# Designing a minibinder against an iron-containing redox enzyme family protein from Cyanophyceae

The target is an iron-containing redox enzyme family protein from Cyanophyceae.

Target sequence: MAQIMAEELGNGRFKKTHLQLWDNFLTSIGIEPQIFSDSLHPENFNLLAELKQLTLNKPIGYVIGLCGMGGECLCQIYLTAMYKYITLNPYIQSNKETIDWEFWNIHIGEEDIRHRVMVKNAINEIIQAEPSHLPDLAAGYQKAKSNWDEFWGNNYKLAERVKLTAVQ

Starting binder sequence: MDDDDDDDEEAQKEWDFMFDDVDGNNSIEIFEKLLKAINSDVDDPKSLKATLHVFGYIGTNLINIMANIFAVLAFIKDD

Structure prediction before any mutation:
């Protein structure tokens, strides 16, 4: 089930659909999405290149840990945290009725929570059938977690610089 | 070969720890610090717009990474 849904949403369909919904959200809060195409964090490209290298050269258990646990499951947790904090913003609270929430509805809704649980259960079944995958799966997850923590730390430094520039 | 029973028990404990880490509060500590820093000083109109700009930047980077992760998952069929 989760793997079928990932295949339906993955590839170019996921990227096109999710990027469009994200752009719609940004537009609805007064942000022109194209301003980010030239300002993507340089390490974004390094992370993506490393991701491709690891998925080509590592055992399947490692890739499941890297992309399944460390990608899909962590991404859902990150999106949930983002939703929590963006809804605390006074501009967002004052403009709820004009904001396009569809990006958040499909990621924070009950179906996305069920999808994460289904991925967790599918991984549990794989490990129960072949426990020897667990060391590789743990290594892949740890690598993904480390990469995310480093990336967010770098984004934290950027957020501080943006706030300093804004008060000028 | 001769450690398959012990391997199963250790594997289950490591798996339980990993799921606790993913579902636990510590898994996103750095990210939550980032989100809290973004939401500071929202009474100033310049800070409010800067806050939304930073959210947009972070979200765009996250979604680009997510899209590539899911493309990798969809591409892996045989391995």
């Amino acid at each position: 089930m989760a793997q079928i849904m990932a295949e339906e949403l993955g590839n170019g369909r996921f990227k096109k659909t999710h990027l469009q919904l994200w752009d719609n959200f940004l537009t609805s809060i007064g942000i022109e999405p194209q301003i980010f195409s030239d300002s993507l964090h340089p390490e974004n490209f390094n992370l993506l290149a490393e991701l491709k290298q690891l998925t080509l050269n590592k055992p399947i258990g490692y890739v499941i840990g890297l992309c399944g646990m460390g990608g899909e499951c962590l991404c859902q947790i990150y999106l949930t945290a983002m939703y929590k904090y963006i809804t605390l913003n006074p501009y967002i609270q004052s403009n709820k009725e004009t904001i396009d929430w569809e990006f958040w509805n499909i990621h924070i809704g009950e179906e996305d929570i069920r999808h994460r649980v289904m991925v967790k259960n599918a991984i549990n079944e794989i490990i129960q059938a072949e426990p020897s995958h667990l060391p590789d799966l743990a290594a892949g997850y740890q690598k993904a977690k480390s990469n995310w923590d480093e990336f967010w730390g770098n984004n934290y430094k950027l957020a501080e610089r943006v706030k300093l520039t804004a008060v000028q | 070969m001769d450690d398959d029973d012990d391997d199963d028990e250790e594997a289950q404990k490591e798996w339980d720890f990993m799921f606790d880490d993913v579902d636990g509060n510590n898994s996103i500590e750095i990210f939550e610090k980032l989100l809290k820093a973004i939401n500071s000083d929202v009474d100033d109109p310049k800070s409010l717009k800067a806050t939304l700009h930073v959210f947009g930047y972070i979200g765009t980077n996250l979604i680009n990474i997510m899209a590539n992760i899911f493309a990798v998952l969809a591409f892996i069929k045989d391995d």

All structures and outcomes described here were computed by a structure prediction model, and none has been confirmed by experiment.

## Trial 1: I28D + T60L + I69W

With I28D + T60L + I69W, the binder was predicted to rank below the reference, here the starting design, which stayed in place. On binder helix 2, I28 had packed on target I77 and Y78; D28 hydrogen-bonded to Y78 but sat near D149, another acid. On helix 3, L60 lost the hydrogen bond T60 had made to target W22, and W69 kept C67 but lost G71. The buried charge and the lost hydrogen bond may both have hurt, though the trial cannot separate them.

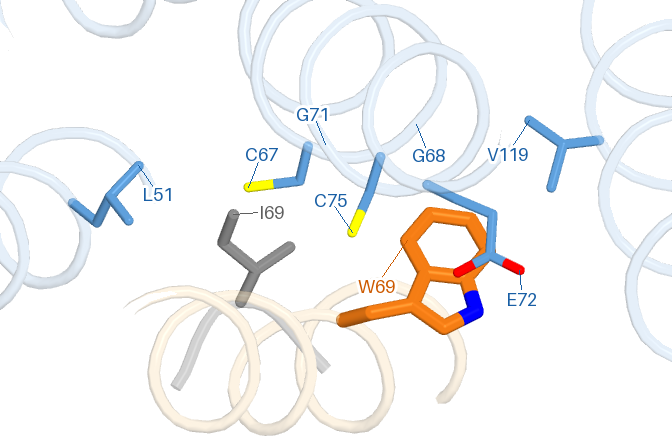
Close-up of I69W, with the old side chain in gray, the new one in orange and target residues including L51, C67, G71 and E72 in blue. In every panel, a dashed line is a polar contact in that particular model; the discussion ignores those that don't recur across predictions.

## Trial 2: I30A + M66T + D79R

The I30A + M66T + D79R variant was expected to bind the target less tightly than the reference, so it was set aside. Binder I30, on helix 2, had packed on target D149 and W152, and M66, on helix 3, on F14, C75 and L79. Neither replacement was placed confidently, nor was R79 at the chain's end, where D79 had made no lasting contact. A plausible reason is that A30 and T66 were too small to fill the space left by larger hydrophobic side chains.

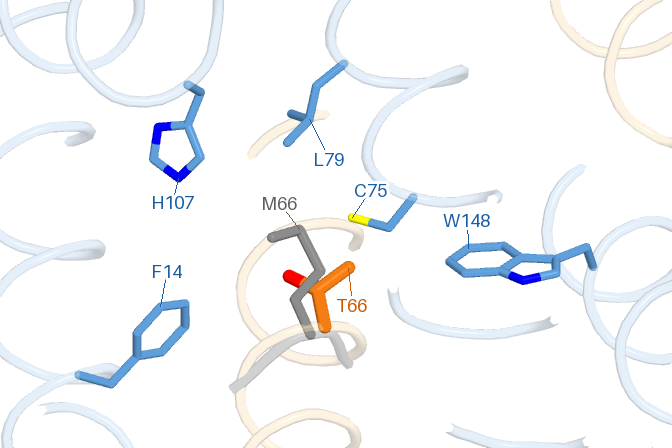
Close-up of M66T, with target residues F14, C75, L79, H107 and W148.

## Trial 3: N61Q

Against the target, the N61Q variant was predicted to perform better than the reference, and it became the new one. Binder N61, on helix 3, had packed on target L40 and F151 and hydrogen-bonded to N44 and the backbone of H41. Q61 kept the N44 bond, added one to N155, and packed on F36, H41 and F151. The same amide on a longer side chain probably reached more partners in this mixed polar and aromatic pocket.

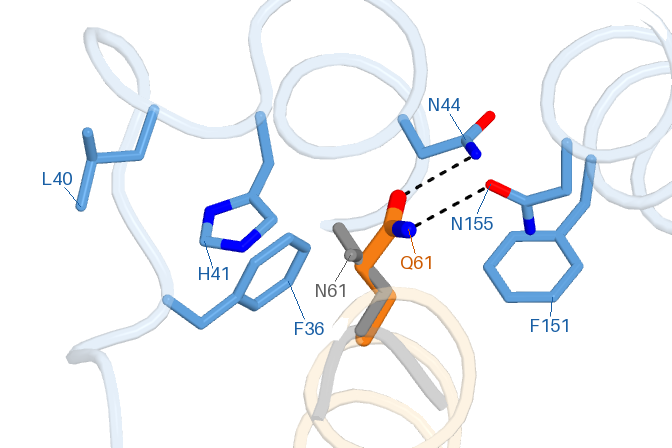
Close-up of N61Q, with target residues F36, L40, H41, N44, F151 and N155.

## Trial 4: S40K + T51P + F55Y

S40K + T51P + F55Y appeared inconsequential for predicted binding, and the reference was retained. At the end of binder helix 2, K40 touched target K163 as lightly as S40 had. On helix 3, P51 gave up T51's hydrogen bond to K163, while Y55 kept target M82 and I86, gained Y85, and lost W22 and W104. New hydrogen bonds from neighboring L48 and K49 may have offset these losses.

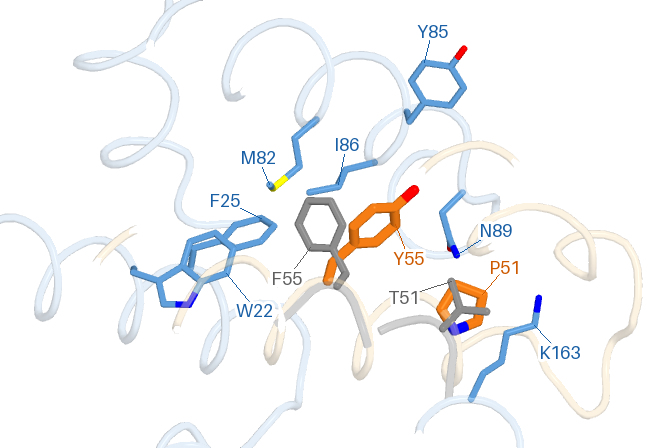
Close-up of T51P and F55Y, with target residues W22, F25, M82, Y85, I86, N89 and K163.

## Trial 5: W15L + L62F + D79F

For W15L + L62F + D79F, the model expected binding to rise, and the trio was carried forward. Binder L62, on helix 3, had packed on target L79, W148 and W152; F62 kept all three and added C75, Y78, M82 and F151. On helix 1, L15 gave up W15's contact with M69 and its hydrogen bond to N124, but gained I127. Residue 79 made no lasting contact before or after. The larger aromatic at 62 suits this greasy pocket, but the gain belongs to the three swaps together.

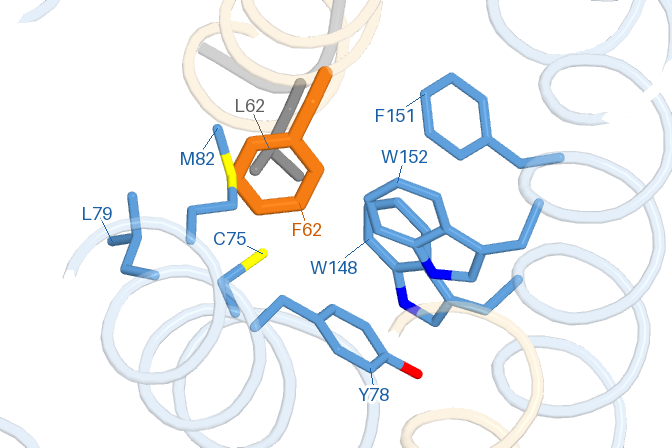
Close-up of L62F, with target residues C75, Y78, L79, M82, W148, F151 and W152.

## Trial 6: T60S

Against the reference, T60S likely tied on predicted binding, so T60 stayed. On binder helix 3, both side chains hydrogen-bonded to target W22 and packed on F36. Serine keeps threonine's hydroxyl and drops only a methyl group, which probably mattered little here.

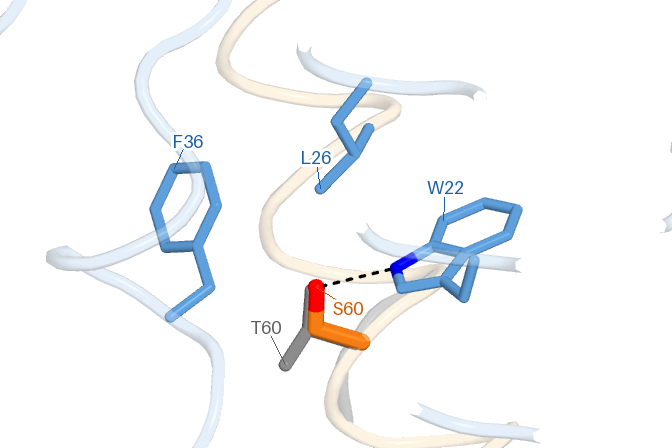
Close-up of T60S, with target residues W22, L26 and F36.

## Trial 7: D23Y

With D23Y, the binder was predicted to rank alongside the reference, which was left unchanged. Near the end of binder helix 1, D23 had only grazed target I77, whereas Y23 packed on I77 and R116. That added contact brought no predicted gain. Nearby, S27 lost its contact with Y78 and its hydrogen bond to D149, which may have canceled the benefit.

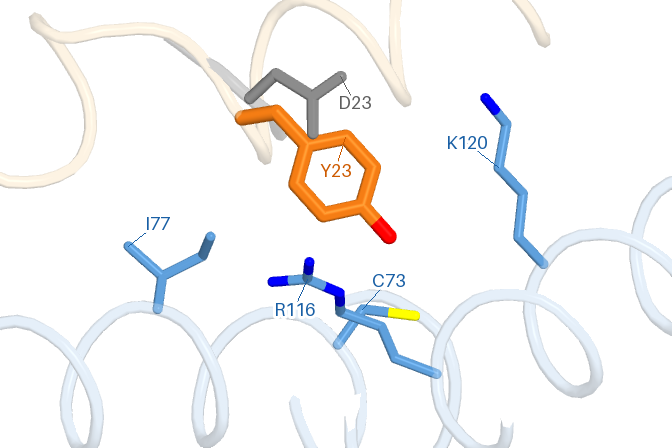
Close-up of D23Y, with target residues C73, I77, R116 and K120.

## Trial 8: N68D

Taken alone, the N68D variant was expected to bind the target about as tightly as the reference, and it was not adopted. On binder helix 3, N68 had packed on target L48. D68 kept that contact and added a salt bridge with K15. An acid opposite a lysine is sensible chemistry, but the pair may be too exposed to add much.

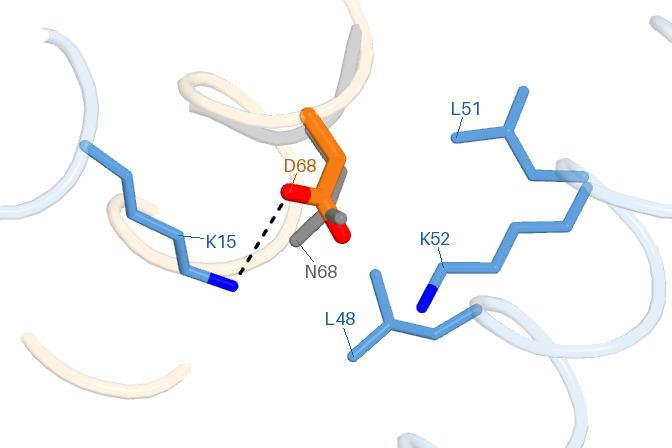
Close-up of N68D, with target residues K15, L48, L51 and K52.

## Trial 9: L15Y + V22A + I69T

Against the target, the L15Y + V22A + I69T variant was predicted to perform far worse than the reference, and it was dropped. On binder helix 1, L15 had packed on target I123, N124 and I127, but Y15 reached only K120. V22 had packed on M69, C73, L74 and Y141 and made a backbone hydrogen bond to Y141; A22 left only faint contacts. On helix 3, T69 lost W148 but kept L51, C67 and G71. The shared loss of hydrophobic contact is the likeliest reason, with no single swap to blame.

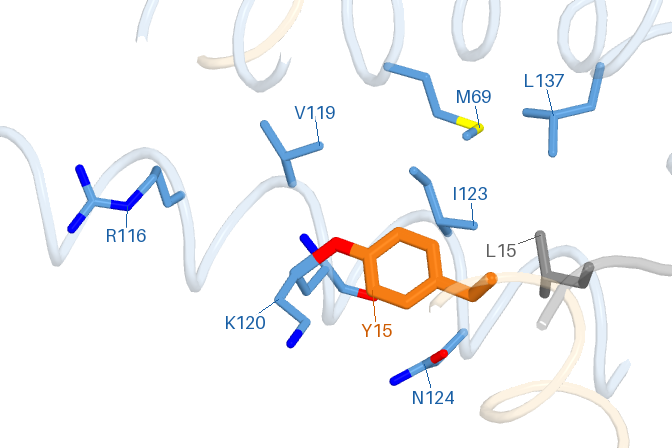
Close-up of L15Y, with target residues M69, R116, V119, K120, I123, N124 and L137.

## Trial 10: N64R + L73F + F75W

N64R + L73F + F75W appeared beneficial to predicted binding and became the new reference. All three lie on binder helix 3. N64 had barely met the target; R64 hydrogen-bonded to the backbone of F36, S37 and S39 and packed on S37 and L40. F73 kept L73's contacts with C67, G68 and E72 and added V119. W75 packed on M1, I4 and M5, where F75 had held nothing steadily. Longer or larger side chains probably reached surface that had gone unused, though their shares cannot be told apart.

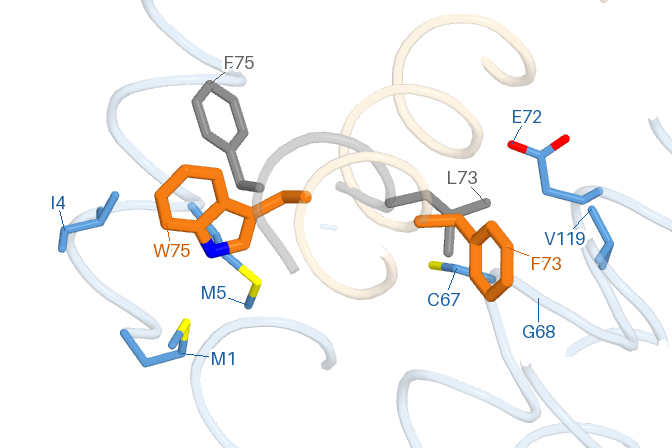
Close-up of L73F and F75W, with target residues M1, I4, M5, C67, G68, E72 and V119.

## Trial 11: L48Q + H53Y + F73D

For L48Q + H53Y + F73D, the model expected binding to fall, and the reference held. On binder helix 3, Q48 kept target P90 but lost Y91, and Y53 traded A166 for I31. F73 had packed on C67, G68, E72 and V119; D73 lost that packing and sat close to E72. Replacing an aromatic with an acid beside another acid is a likely contributor, although the three swaps were tested together.

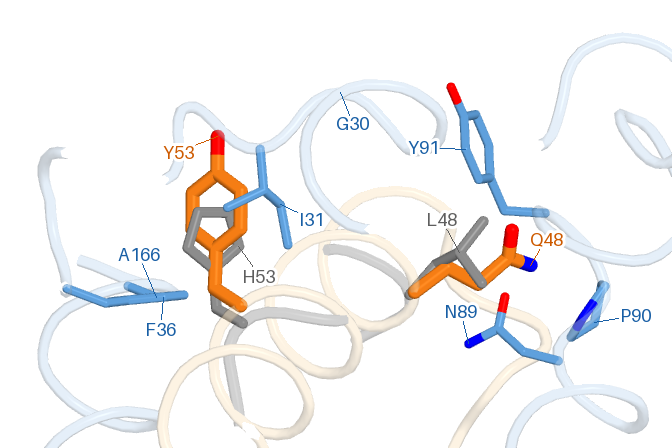
Close-up of L48Q and H53Y, with target residues G30, I31, F36, N89, P90, Y91 and A166.

## Trial 12: A37F

Against the reference, A37F likely lost on predicted binding, so A37 stayed. On binder helix 2, A37 had no lasting contact. F37 packed on target Y156, A159, E160 and K163, and its backbone hydrogen-bonded to K163. Its own contacts therefore don't explain the drop. The binder's N25 and S27 lost contacts with Y78, and S27 also lost D149, so the bulky ring may have cost more elsewhere than it gained.

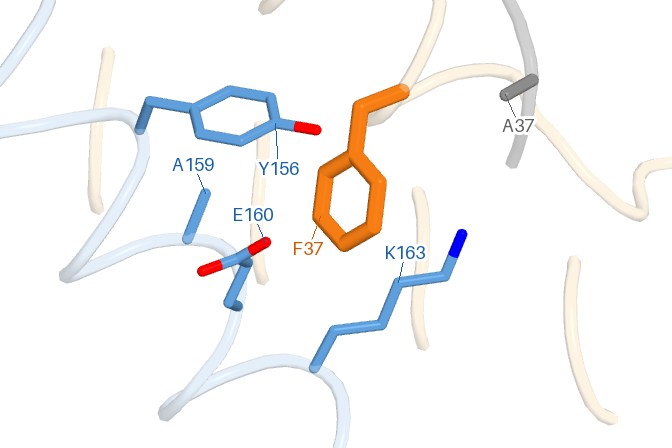
Close-up of A37F, with the old binder laid onto the new pose and target residues Y156, A159, E160 and K163.

## Trial 13: F19W + V22M + I63V

With F19W + V22M + I63V, the binder was predicted to rank below the reference, which remained unchanged. On binder helix 1, W19 kept target M69, K120 and I123 and added C73 and a hydrogen bond to N124. M22 kept V22's contacts and added I77. On helix 3, V63 still packed on W22 and F103. The contacts at the swapped positions give no clear reason for the decline.

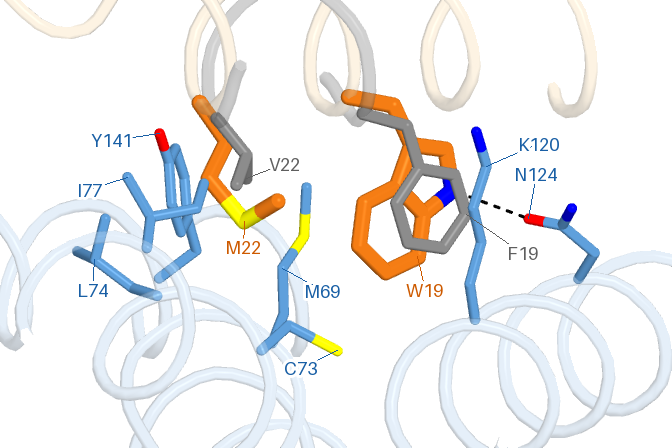
Close-up of F19W and V22M, with target residues M69, C73, L74, I77, K120, N124 and Y141.

## Trial 14: I63V

Taken alone, the I63V variant was expected to bind the target less tightly than the reference, so I63 was kept. Both side chains, on binder helix 3, packed on target W22 and F103. Valine is one methylene smaller and may have filled the space between these aromatics less well. This swap could account for part of the previous trial's decline.

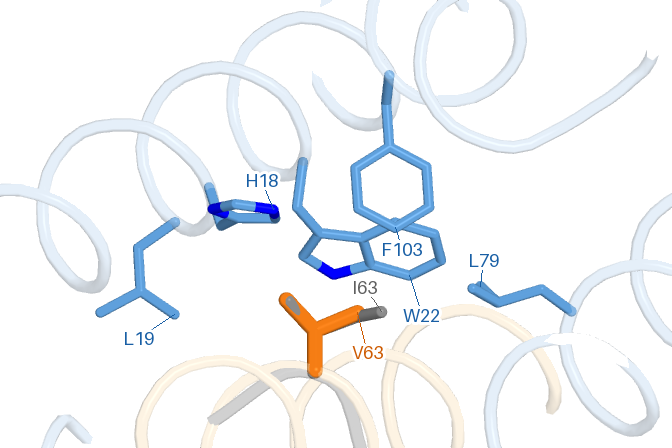
Close-up of I63V, with target residues H18, L19, W22, L79 and F103.

## Trial 15: F31Y + Y57F + R64A

Against the target, the F31Y + Y57F + R64A variant was predicted to perform far worse than the reference, and it was rejected. On binder helix 2, Y31 kept target W152, gained Y78 and A81, and lost N155. On helix 3, F57 kept F36, L158 and V162 and gained H41. A64 kept only L40, losing R64's packing on S37 and its hydrogen bonds to the backbone of F36, S37 and S39. Those lost bonds are the clearest deficit, but the swaps were not tested separately.

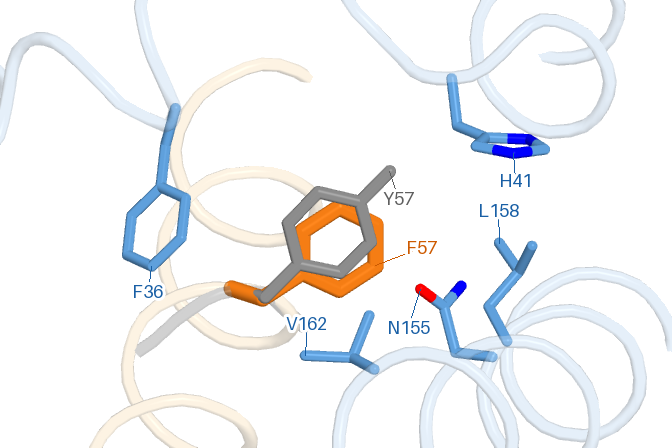
Close-up of Y57F, with target residues F36, H41, N155, L158 and V162.

## The best design

The overall best was the design from trial 10, carrying W15L, N61Q, L62F, N64R, L73F, F75W and D79F. It was predicted to bind far better than the starting design.

Final binder sequence: MDDDDDDDEEAQKELDFMFDDVDGNNSIEIFEKLLKAINSDVDDPKSLKATLHVFGYIGTQFIRIMANIFAVFAWIKDF

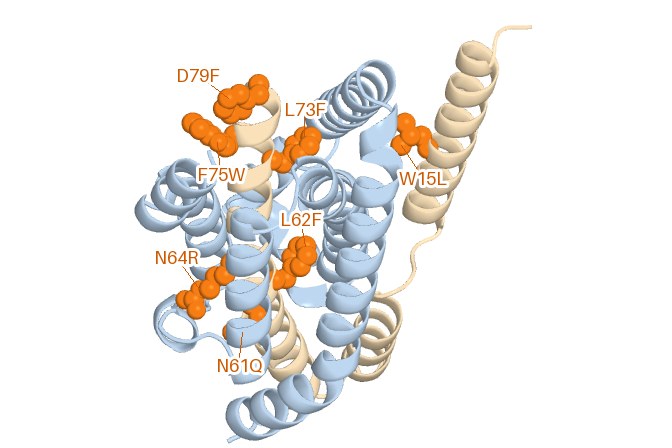
The whole final complex, with the target in pale blue, the binder in pale orange and the side chains that differ from the start as orange spheres.

## What this target wants from a binder

The predictions favor a long helix 3 that carries most of the interface, with helices 1 and 2 adding hydrophobic support. The firmest lessons come from swaps tested alone. Binder position 61 favors glutamine, an amide long enough to bond with the target's polar groups while packing on its aromatics. Position 63 favors isoleucine over valine against target W22 and F103. Position 37 favors a small residue, even though a larger one finds contacts.

Other preferences are less certain because the swaps came in groups. Aromatics at 62, 73 and 75 and arginine at 64 all belonged to predicted gains. Isoleucine at 69 and valine at 22 outlasted every alternative tried, but always in company.

Some positions are forgiving: serine matched threonine at 60, tyrosine matched aspartate at 23, and aspartate matched asparagine at 68, even with a new salt bridge. Extra contacts alone don't guarantee a better prediction.

The predictions advise against shrinking hydrophobic side chains that fill the interface, and they suggest caution with acids placed near target D149 or E72.